The target was an ASCH domain-containing protein from Fusobacterium, possibly a single domain of the full protein. The site of interest lay where several of its strands meet the neighbouring loops.

Target sequence: MENTKVKGLLLSWKPEVSVWDYEKVYSDIQNGKKVKTIGWRTRALQEVKIGMEVFIMKLGEEPKGIIAHGHVVKGPYLENETYYVDIEFDSIQNTNNEKEIISLAELKNKFKSKTWDSQGDAVGSYIDETILPELKEMWDELVKKDK

The starting design, a minibinder of 94 residues: MEVVKVFEEFKGGEIHFSADSEAKRLRLEREVKKARKKFVKELKHLVDGMLELDIRFEGNKIVIDVSGVPEDLKNEIIERFGKRVVKVVKEVLR

The two are predicted to dock like this:
Amino acid sequence: MENTKVKGLLLSWKPEVSVWDYEKVYSDIQNGKKVKTIGWRTRALQEVKIGMEVFIMKLGEEPKGIIAHGHVVKGPYLENETYYVDIEFDSIQNTNNEKEIISLAELKNKFKSKTWDSQGDAVGSYIDETILPELKEMWDELVKKDK
Amino acid sequence: MEVVKVFEEFKGGEIHFSADSEAKRLRLEREVKKARKKFVKELKHLVDGMLELDIRFEGNKIVIDVSGVPEDLKNEIIERFGKRVVKVVKEVLR
């Protein structure tokens, strides 16, 4: 059995309905700080583990796509009948610049086997092992270009 | 007229109103969603995490719910946002 993470976690943020201090996370990472977000909801994702890779999908507003990467540092934990994780972010992009994100259109075109923008999956879904390595490579290349 | 009835304590975040046309319901929906967007921006400095503010429109009822926070903070958020929604309902339906 591989000791490498088999799946990743896709979580979503809809700026018009979700309270997340994106600007603070962005600023902290730009200033070289490690930063956590505590209490990200992960409905029905009880198999989540510490160290699992996390991607954040911005939905609700254009441009839509993957805007951040990190990993689980705590959870899953149950509170008030809802599952949560805490995430430590290592990279985050300017969400208003389509060149700095992996667009939703690109994800749908390249990885047709996964639903990226389902309303039900907005609180969490797995990124399966056939997708995760290539997705991470795309992300790493994107982040390297922005330095 | 008090066709707009507000849950006295905002328990569960229910706001009842009476609109006499579909056009008014649609306008109300738009204005409440604008209020949510503004309120969400105001909240992000008060929480160290991620939460969702949900709104459902069920005929002549608006239901507000919050997930991702402790119950005492949840009730405070629902109460604060509910008061804003009541103002919007009164303005749109006056």
């Amino acid at each position: 059995m591989e000791n490498t993470k088999v799946k990743g976690l896709l979580l979503s943020w809809k700026p018009e309905v979700s309270v997340w201090d994106y600007e603070k996370v962005y600023s902290d990472i730009q200033n070289g700080k490690k930063v956590k977000t505590i209490g990200w909801r992960t409905r029905a994702l009880q198999e989540v583990k510490i160290g699992m890779e996390v991607f954040i999908m911005k939905l609700g507003e254009e441009p839509k796509g993957i805007i951040a990467h990190g990993h689980v540092v705590k959870g899953p934990y149950l509170e008030n009948e809802t599952y949560y994780v805490d995430i430590e972010f290592d990279s985050i992009q300017n969400t208003n610049n389509e060149k700095e994100i992996i667009s939703l259109a690109e994800l749908k075109n390249k990885f047709k086997s996964k639903t990226w923008d389902s309303q039900g999956d907005a609180v969490g879904s797995y990124i399966d092992e056939t997708i995760l390595p290539e997705l991470k490579e795309m992300w790493d290349e994107l982040v390297k270009k922005d330095k | 007229m008090e066709v707009v009835k507000v849950f006295e304590e905002f328990k569960g975040g229910e706001i009842h109103f009476s609109a006499d046309s579909e056009a008014k319901r649609l306008r109300l929906e738009r204005e409440v969603k604008k209020a949510r967007k503004k309120f969400v921006k105001e909240l992000k400095h008060l929480v160290d995490g991620m939460l969702e503010l949900d709104i459902r429109f069920e005929g002549n009822k608006i239901v507000i719910d919050v997930s991702g926070v402790p119950e005492d903070l949840k009730n405070e958020i629902i109460e604060r946002f509910g008061k804003r929604v009541v103002k919007v309902v009164k303005e749109v339906l006056r």

The target's strands contributed Trp13, the stretch from Thr37 to Arg41, and Tyr84 to the site. Its loops supplied the segment from Pro15 to Asp21, along with Glu61 and Val123. All the structures and outcomes described here were predicted by computation, and none was measured in an experiment.

The starting design, which could not be placed on the target with confidence, served as the first reference, meaning the best design so far. The first variant combined R36E, in the binder's first helix, with L51V, in a loop. Once both were in the sequence, predicted affinity was lower. One mutation reversed a charge and the other shortened a hydrophobic side chain, but with no reliable pose for either design, the loss could not be traced to a contact or assigned to one mutation.

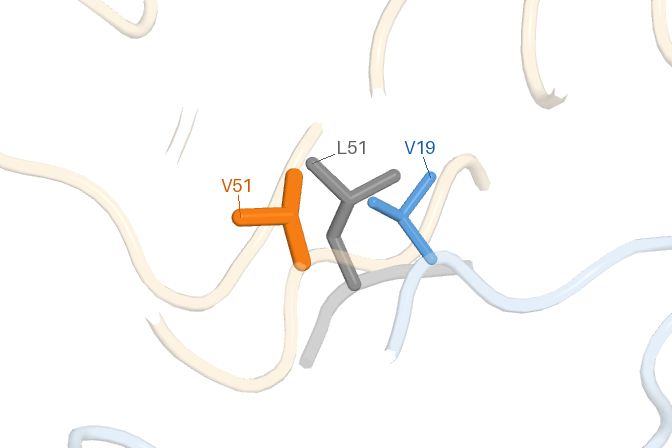
The binder's L51V mutation beside target Val19, with the old side chain in gray, the new one in orange and the target in blue. The close-ups each come from a single predicted structure, whose polar contacts are dashed; the discussion ignores those that don't recur across predictions.

When K37Y went into the first helix, the reference remained the better predicted binder. A flexible, positively charged side chain had become an aromatic one, and the binder still had no well-defined position from which to read a cause.

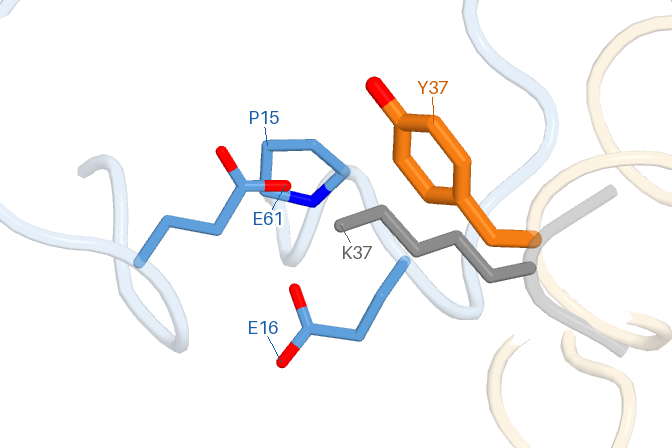
K37Y on the binder, with target Pro15, Glu16 and Glu61.

The sequence containing R36W was predicted to bind the target more loosely than the reference. Tryptophan, like glutamate before it, removed the positive charge from this helix position, but the placement remained too uncertain to say whether that mattered. The starting design was kept.

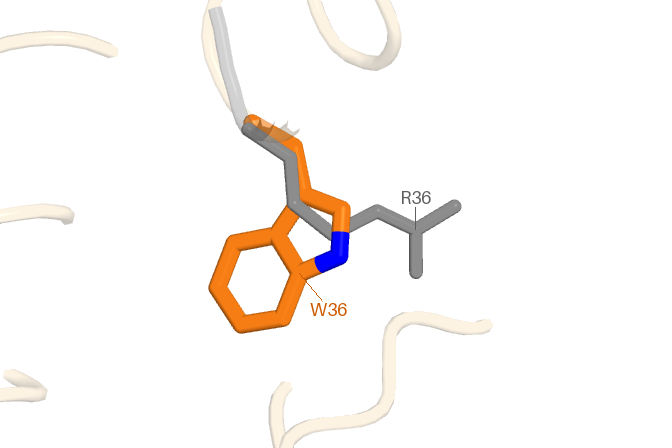
R36W, with the old binder laid onto the new pose and no target residue close enough to be drawn.

With M50I in place, the binder outperformed the reference in predicted binding, and a credible pose emerged. From its loop, binder Ile50 nestled against target Ser18, Trp20, Thr37 and Trp40, while its backbone formed a hydrogen bond with that of target Ile38. Isoleucine is branched close to the main chain and has fewer conformations than methionine, so it may have fitted this partly aromatic surface while steadying the loop. This variant became the reference.

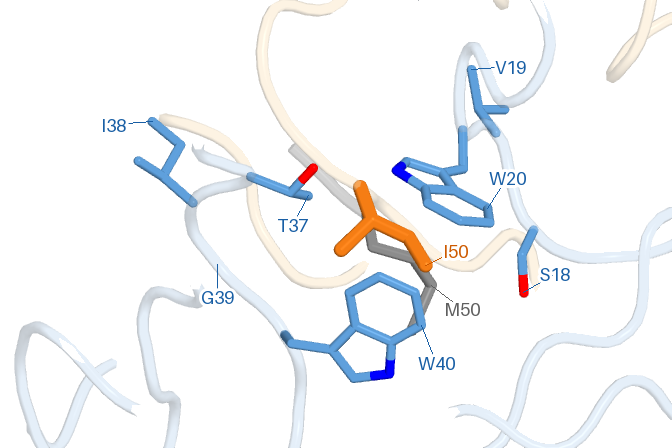
M50I on the binder, among target Ser18, Val19, Trp20 and Thr37 to Trp40.

D54W, in the binder's third strand, seemed to enhance modelled affinity. The original aspartate had only grazed target Arg41, whereas the tryptophan lay against target Val17 and Ala122. Elsewhere, binder Val40 lost its contact with target Ser18. Covering nonpolar surface with a broad indole ring was probably worth more than a marginal approach between opposite charges. D54W was carried forward alongside M50I.

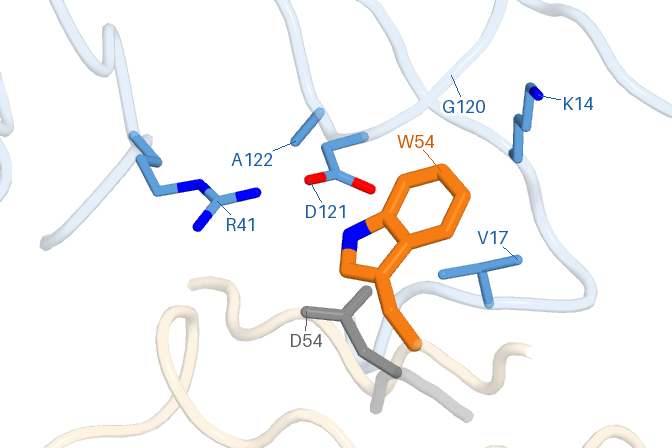
D54W on the binder, with target residues including Val17, Arg41 and Ala122.

Computed binding strength for the variant carrying E8A and L51Y was higher than for the reference. The contacts did not explain why. Binder position 8, in the first strand, had no persistent partner on the target as either glutamate or alanine. In the loop, Tyr51 did what Leu51 had done, resting against target Val19 and sharing a main-chain hydrogen bond with it. Neither mutation could be credited separately, and both entered the reference.

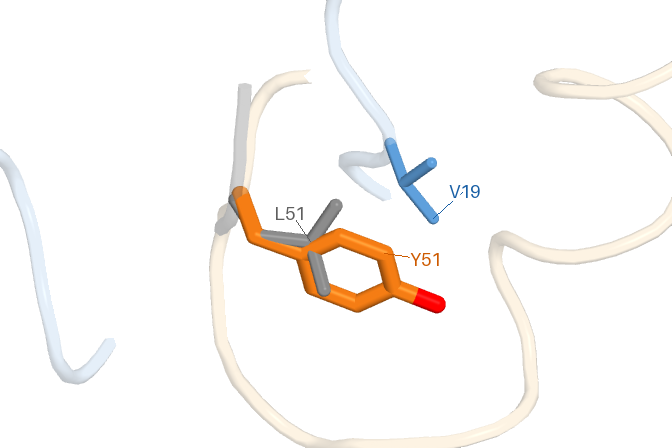
L51Y on the binder, beside target Val19.

Once R36K was in the sequence, predicted affinity was far lower. In the reference, binder Arg36 had hydrogen-bonded to the backbone of target Glu16 and leaned on target Val17, but lysine made no lasting contact. The salt bridge from binder Lys37 to target Glu61 also disappeared, as did the packing of binder Leu43 against target Val19. Since the charge was preserved, arginine's longer reach and its guanidinium hydrogen-bond donors were the likelier assets, a reading compatible with the earlier glutamate and tryptophan variants. Arg36 stayed.

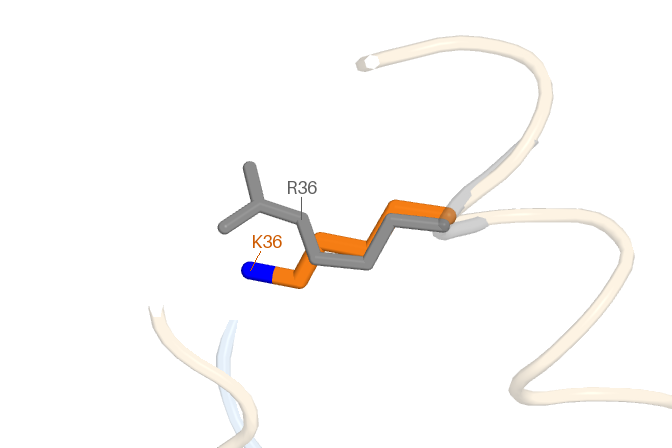
R36K, with the old binder superposed on the new pose and no target residue near enough to show.

When S67K was introduced into the fourth strand, the reference was still expected to be the better binder. Binder Ser67 had just brushed target Tyr84, while the lysine lay along target Arg41. Binder Glu52 gained a contact with target Ser18, but binder Arg36, Lys37 and Leu43 lost their packing against target Val17, Glu16 and Val19, respectively. A long cationic side chain next to an arginine may have nudged the binder away from its hold on the target loop. The mutation was dropped.

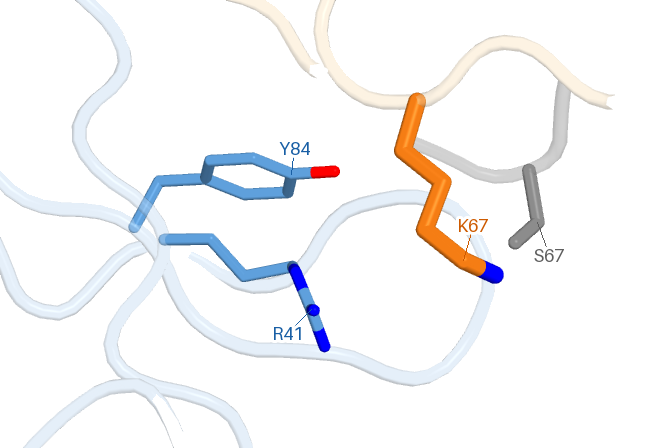
S67K on the binder, with target Arg41 and Tyr84.

The sequence containing G49I and E52L was predicted to bind much more loosely, and it no longer had a dependable pose. In the reference, the binder's loop residue Gly49 had sat at the edge of contact with target Val19, Trp20, Thr37 and Ile38, and Glu52, in the third strand, had formed a salt bridge with target Arg41. Isoleucine could have crowded the space around the glycine, and leucine could not keep the ion pair. This variant alone could not separate those effects, and neither mutation was kept.

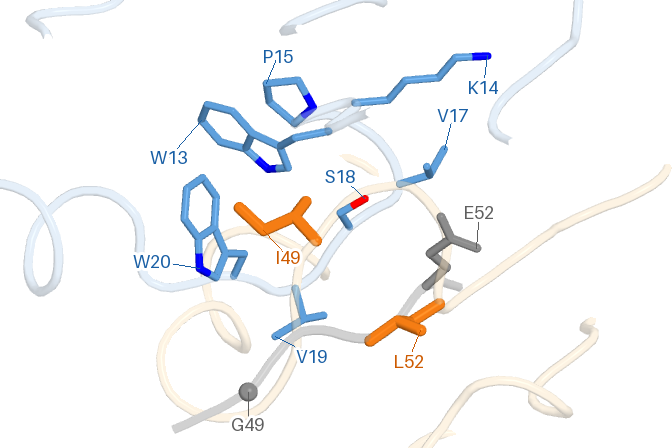
G49I and E52L, with the variant laid onto the earlier design's pose near target residues including Val17, Ser18, Val19 and Trp20.

With K44V and Y51M in place, the binder fell far short of the reference in predicted binding, and its position on the target became uncertain. Both mutations affected loop residues at the interface. Binder Lys44 had touched target Asp21 and paired with target Glu23, an acidic patch poorly suited to a short, uncharged valine. Binder Tyr51 had engaged target Val19 through packing and a backbone hydrogen bond, which a flexible methionine might have supported less well. Either or both could have been responsible, and the reference stood.

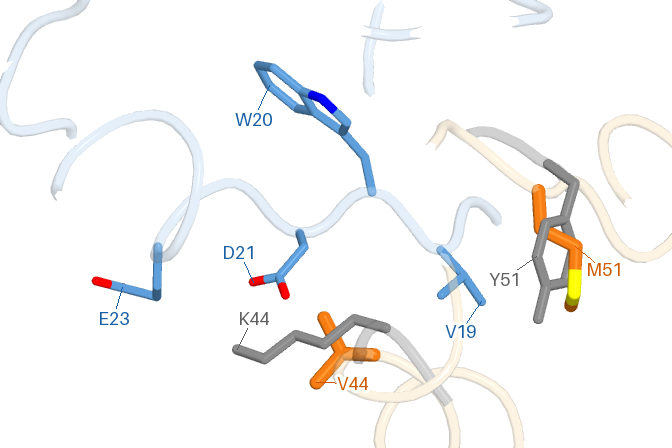
K44V and Y51M on the binder, with target Val19, Trp20, Asp21 and Glu23.

E71P, in the second helix, appeared to diminish computed affinity sharply. Binder Glu71 had made only glancing contact with target Asn80, and proline had no stable partner. Farther away, binder Leu43 came off target Val19 and binder Trp54 came off target Val17, which binder Val40 now touched. Proline lacks an amide hydrogen and restricts the backbone, so a disturbance of the helix that spread to the interface seemed more plausible than a purely local loss. Glu71 was retained.

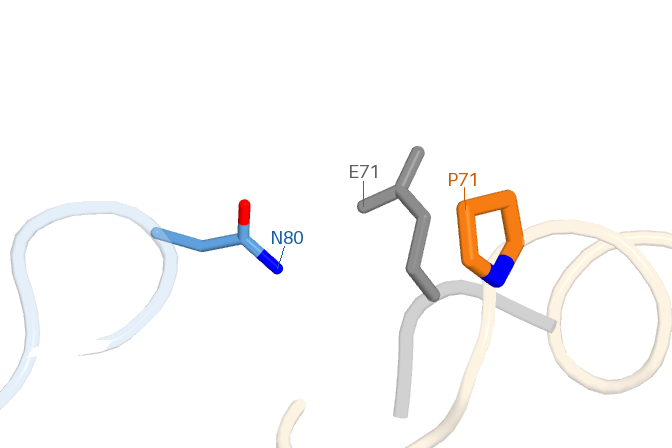
E71P on the binder, near target Asn80.

Predicted binding strength for the I50M variant was far lower than for the reference. Restoring methionine removed the isoleucine that had fitted against target Ser18, Trp20, Thr37 and Trp40, and the well-defined pose went with it. The mutations acquired in the meantime did not compensate, which supported the idea that binder Ile50 anchored the interface through its shape as well as its hydrophobicity. It remained in the reference.

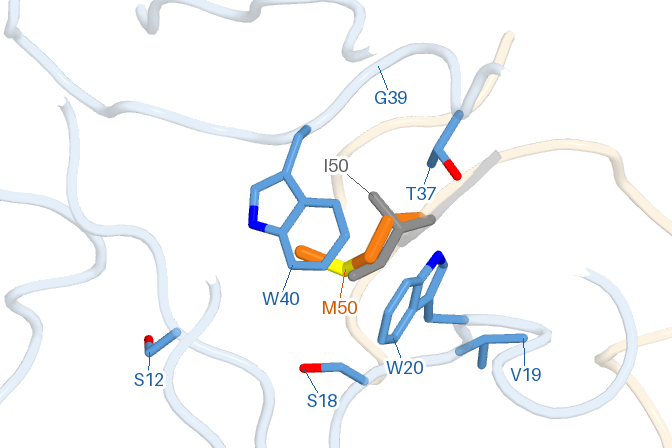
I50M on the binder, with target residues including Ser18, Trp20, Thr37 and Trp40.

Once E52L alone was in the sequence, modelled affinity was lower. Leucine still lay against target Arg41, but the salt bridge was gone, and binder Tyr51 lost its packing against target Val19. Nonpolar contact was apparently a poor substitute here, and the mutation was discarded. The setback was smaller than when G49I had accompanied it on the same reference, suggesting that replacing binder Gly49 had carried a cost of its own.

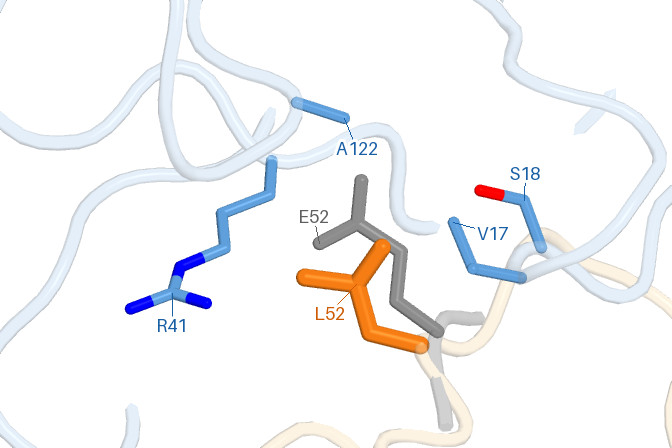
E52L on the binder, with target Val17, Ser18, Arg41 and Ala122.

When E52S was made, the reference was outperformed in predicted binding. Serine also gave up the salt bridge to target Arg41, but it tucked against target Ser18 and hydrogen-bonded to it. The first helix adjusted too: binder Val40 moved from target Val19 to Glu16 and Val17, binder Arg36 stopped packing against Val17, and binder Lys41 replaced Lys37 as the partner of target Glu61. The ion pair with Arg41 was therefore dispensable. A small polar side chain probably suited the target loop better than either glutamate or leucine, and this variant became the reference.

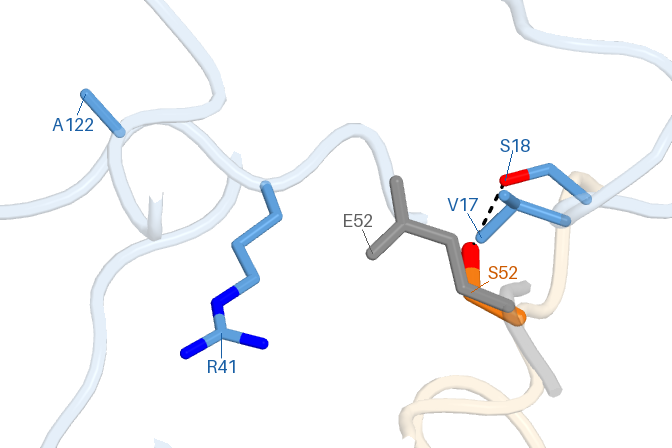
E52S on the binder, with target Val17, Ser18, Arg41 and Ala122.

The sequence containing V40P was predicted to bind far more loosely and could not be placed reliably. Binder Val40 had rested against target Glu16 and Val17 from the first helix. Proline probably distorted that helix just where it met the target, and the mutation was rejected.

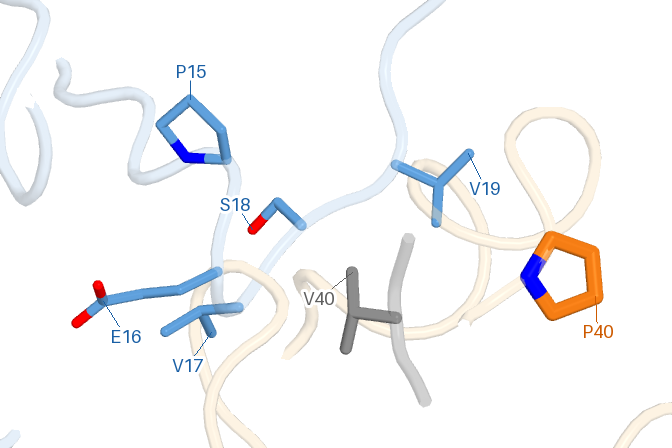
V40P, with the variant laid onto the earlier design's pose beside target Pro15 to Val19.

The best design overall was thus the E52S variant, which also carried E8A, M50I, L51Y and D54W. It was predicted to bind far better than the starting design, through a confidently modelled interface.

Its sequence: MEVVKVFAEFKGGEIHFSADSEAKRLRLEREVKKARKKFVKELKHLVDGIYSLWIRFEGNKIVIDVSGVPEDLKNEIIERFGKRVVKVVKEVLR

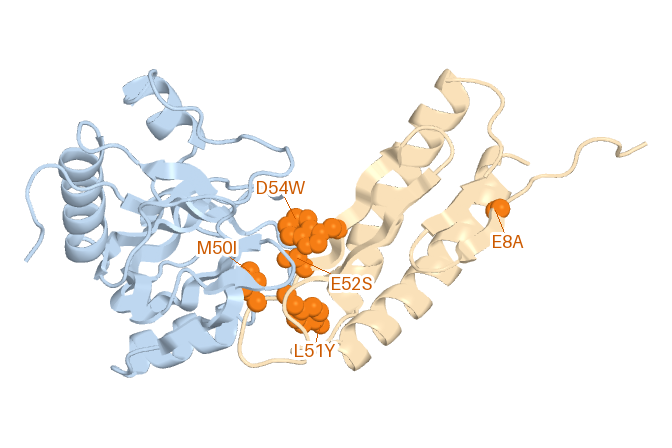
The whole final complex, with the target in pale blue, the binder in pale orange and the side chains that differ from the start as orange spheres.

Taken together, the predictions favored an interface built on binder residues 50 to 54. Position 50 called for a branched, hydrophobic isoleucine against target Trp20 and Trp40, position 52 for a small hydrogen-bonding residue beside target Ser18, and position 54 for a large aromatic, which in the final model covered target Val17, Arg41 and Val123. Backbone hydrogen bonds secured this segment, joining binder Ile50, Tyr51 and Leu53 to target Ile38, Val19 and Val17, respectively. Tyrosine at position 51 was favored only in company with E8A, so its own contribution remained unknown.

Around that core, the favored design set binder Lys37, Val40, Leu43 and His45 along the target loop from Glu16 to Asp21, with binder Lys41 offering a positive charge to target Glu61. The predictions supported keeping the binder's Arg36 and probably Gly49. They argued against methionine at 50, leucine at 52, lysine at 67, the K44V and Y51M pair, and proline at helical positions 40 and 71, even though the latter scarcely reached the target.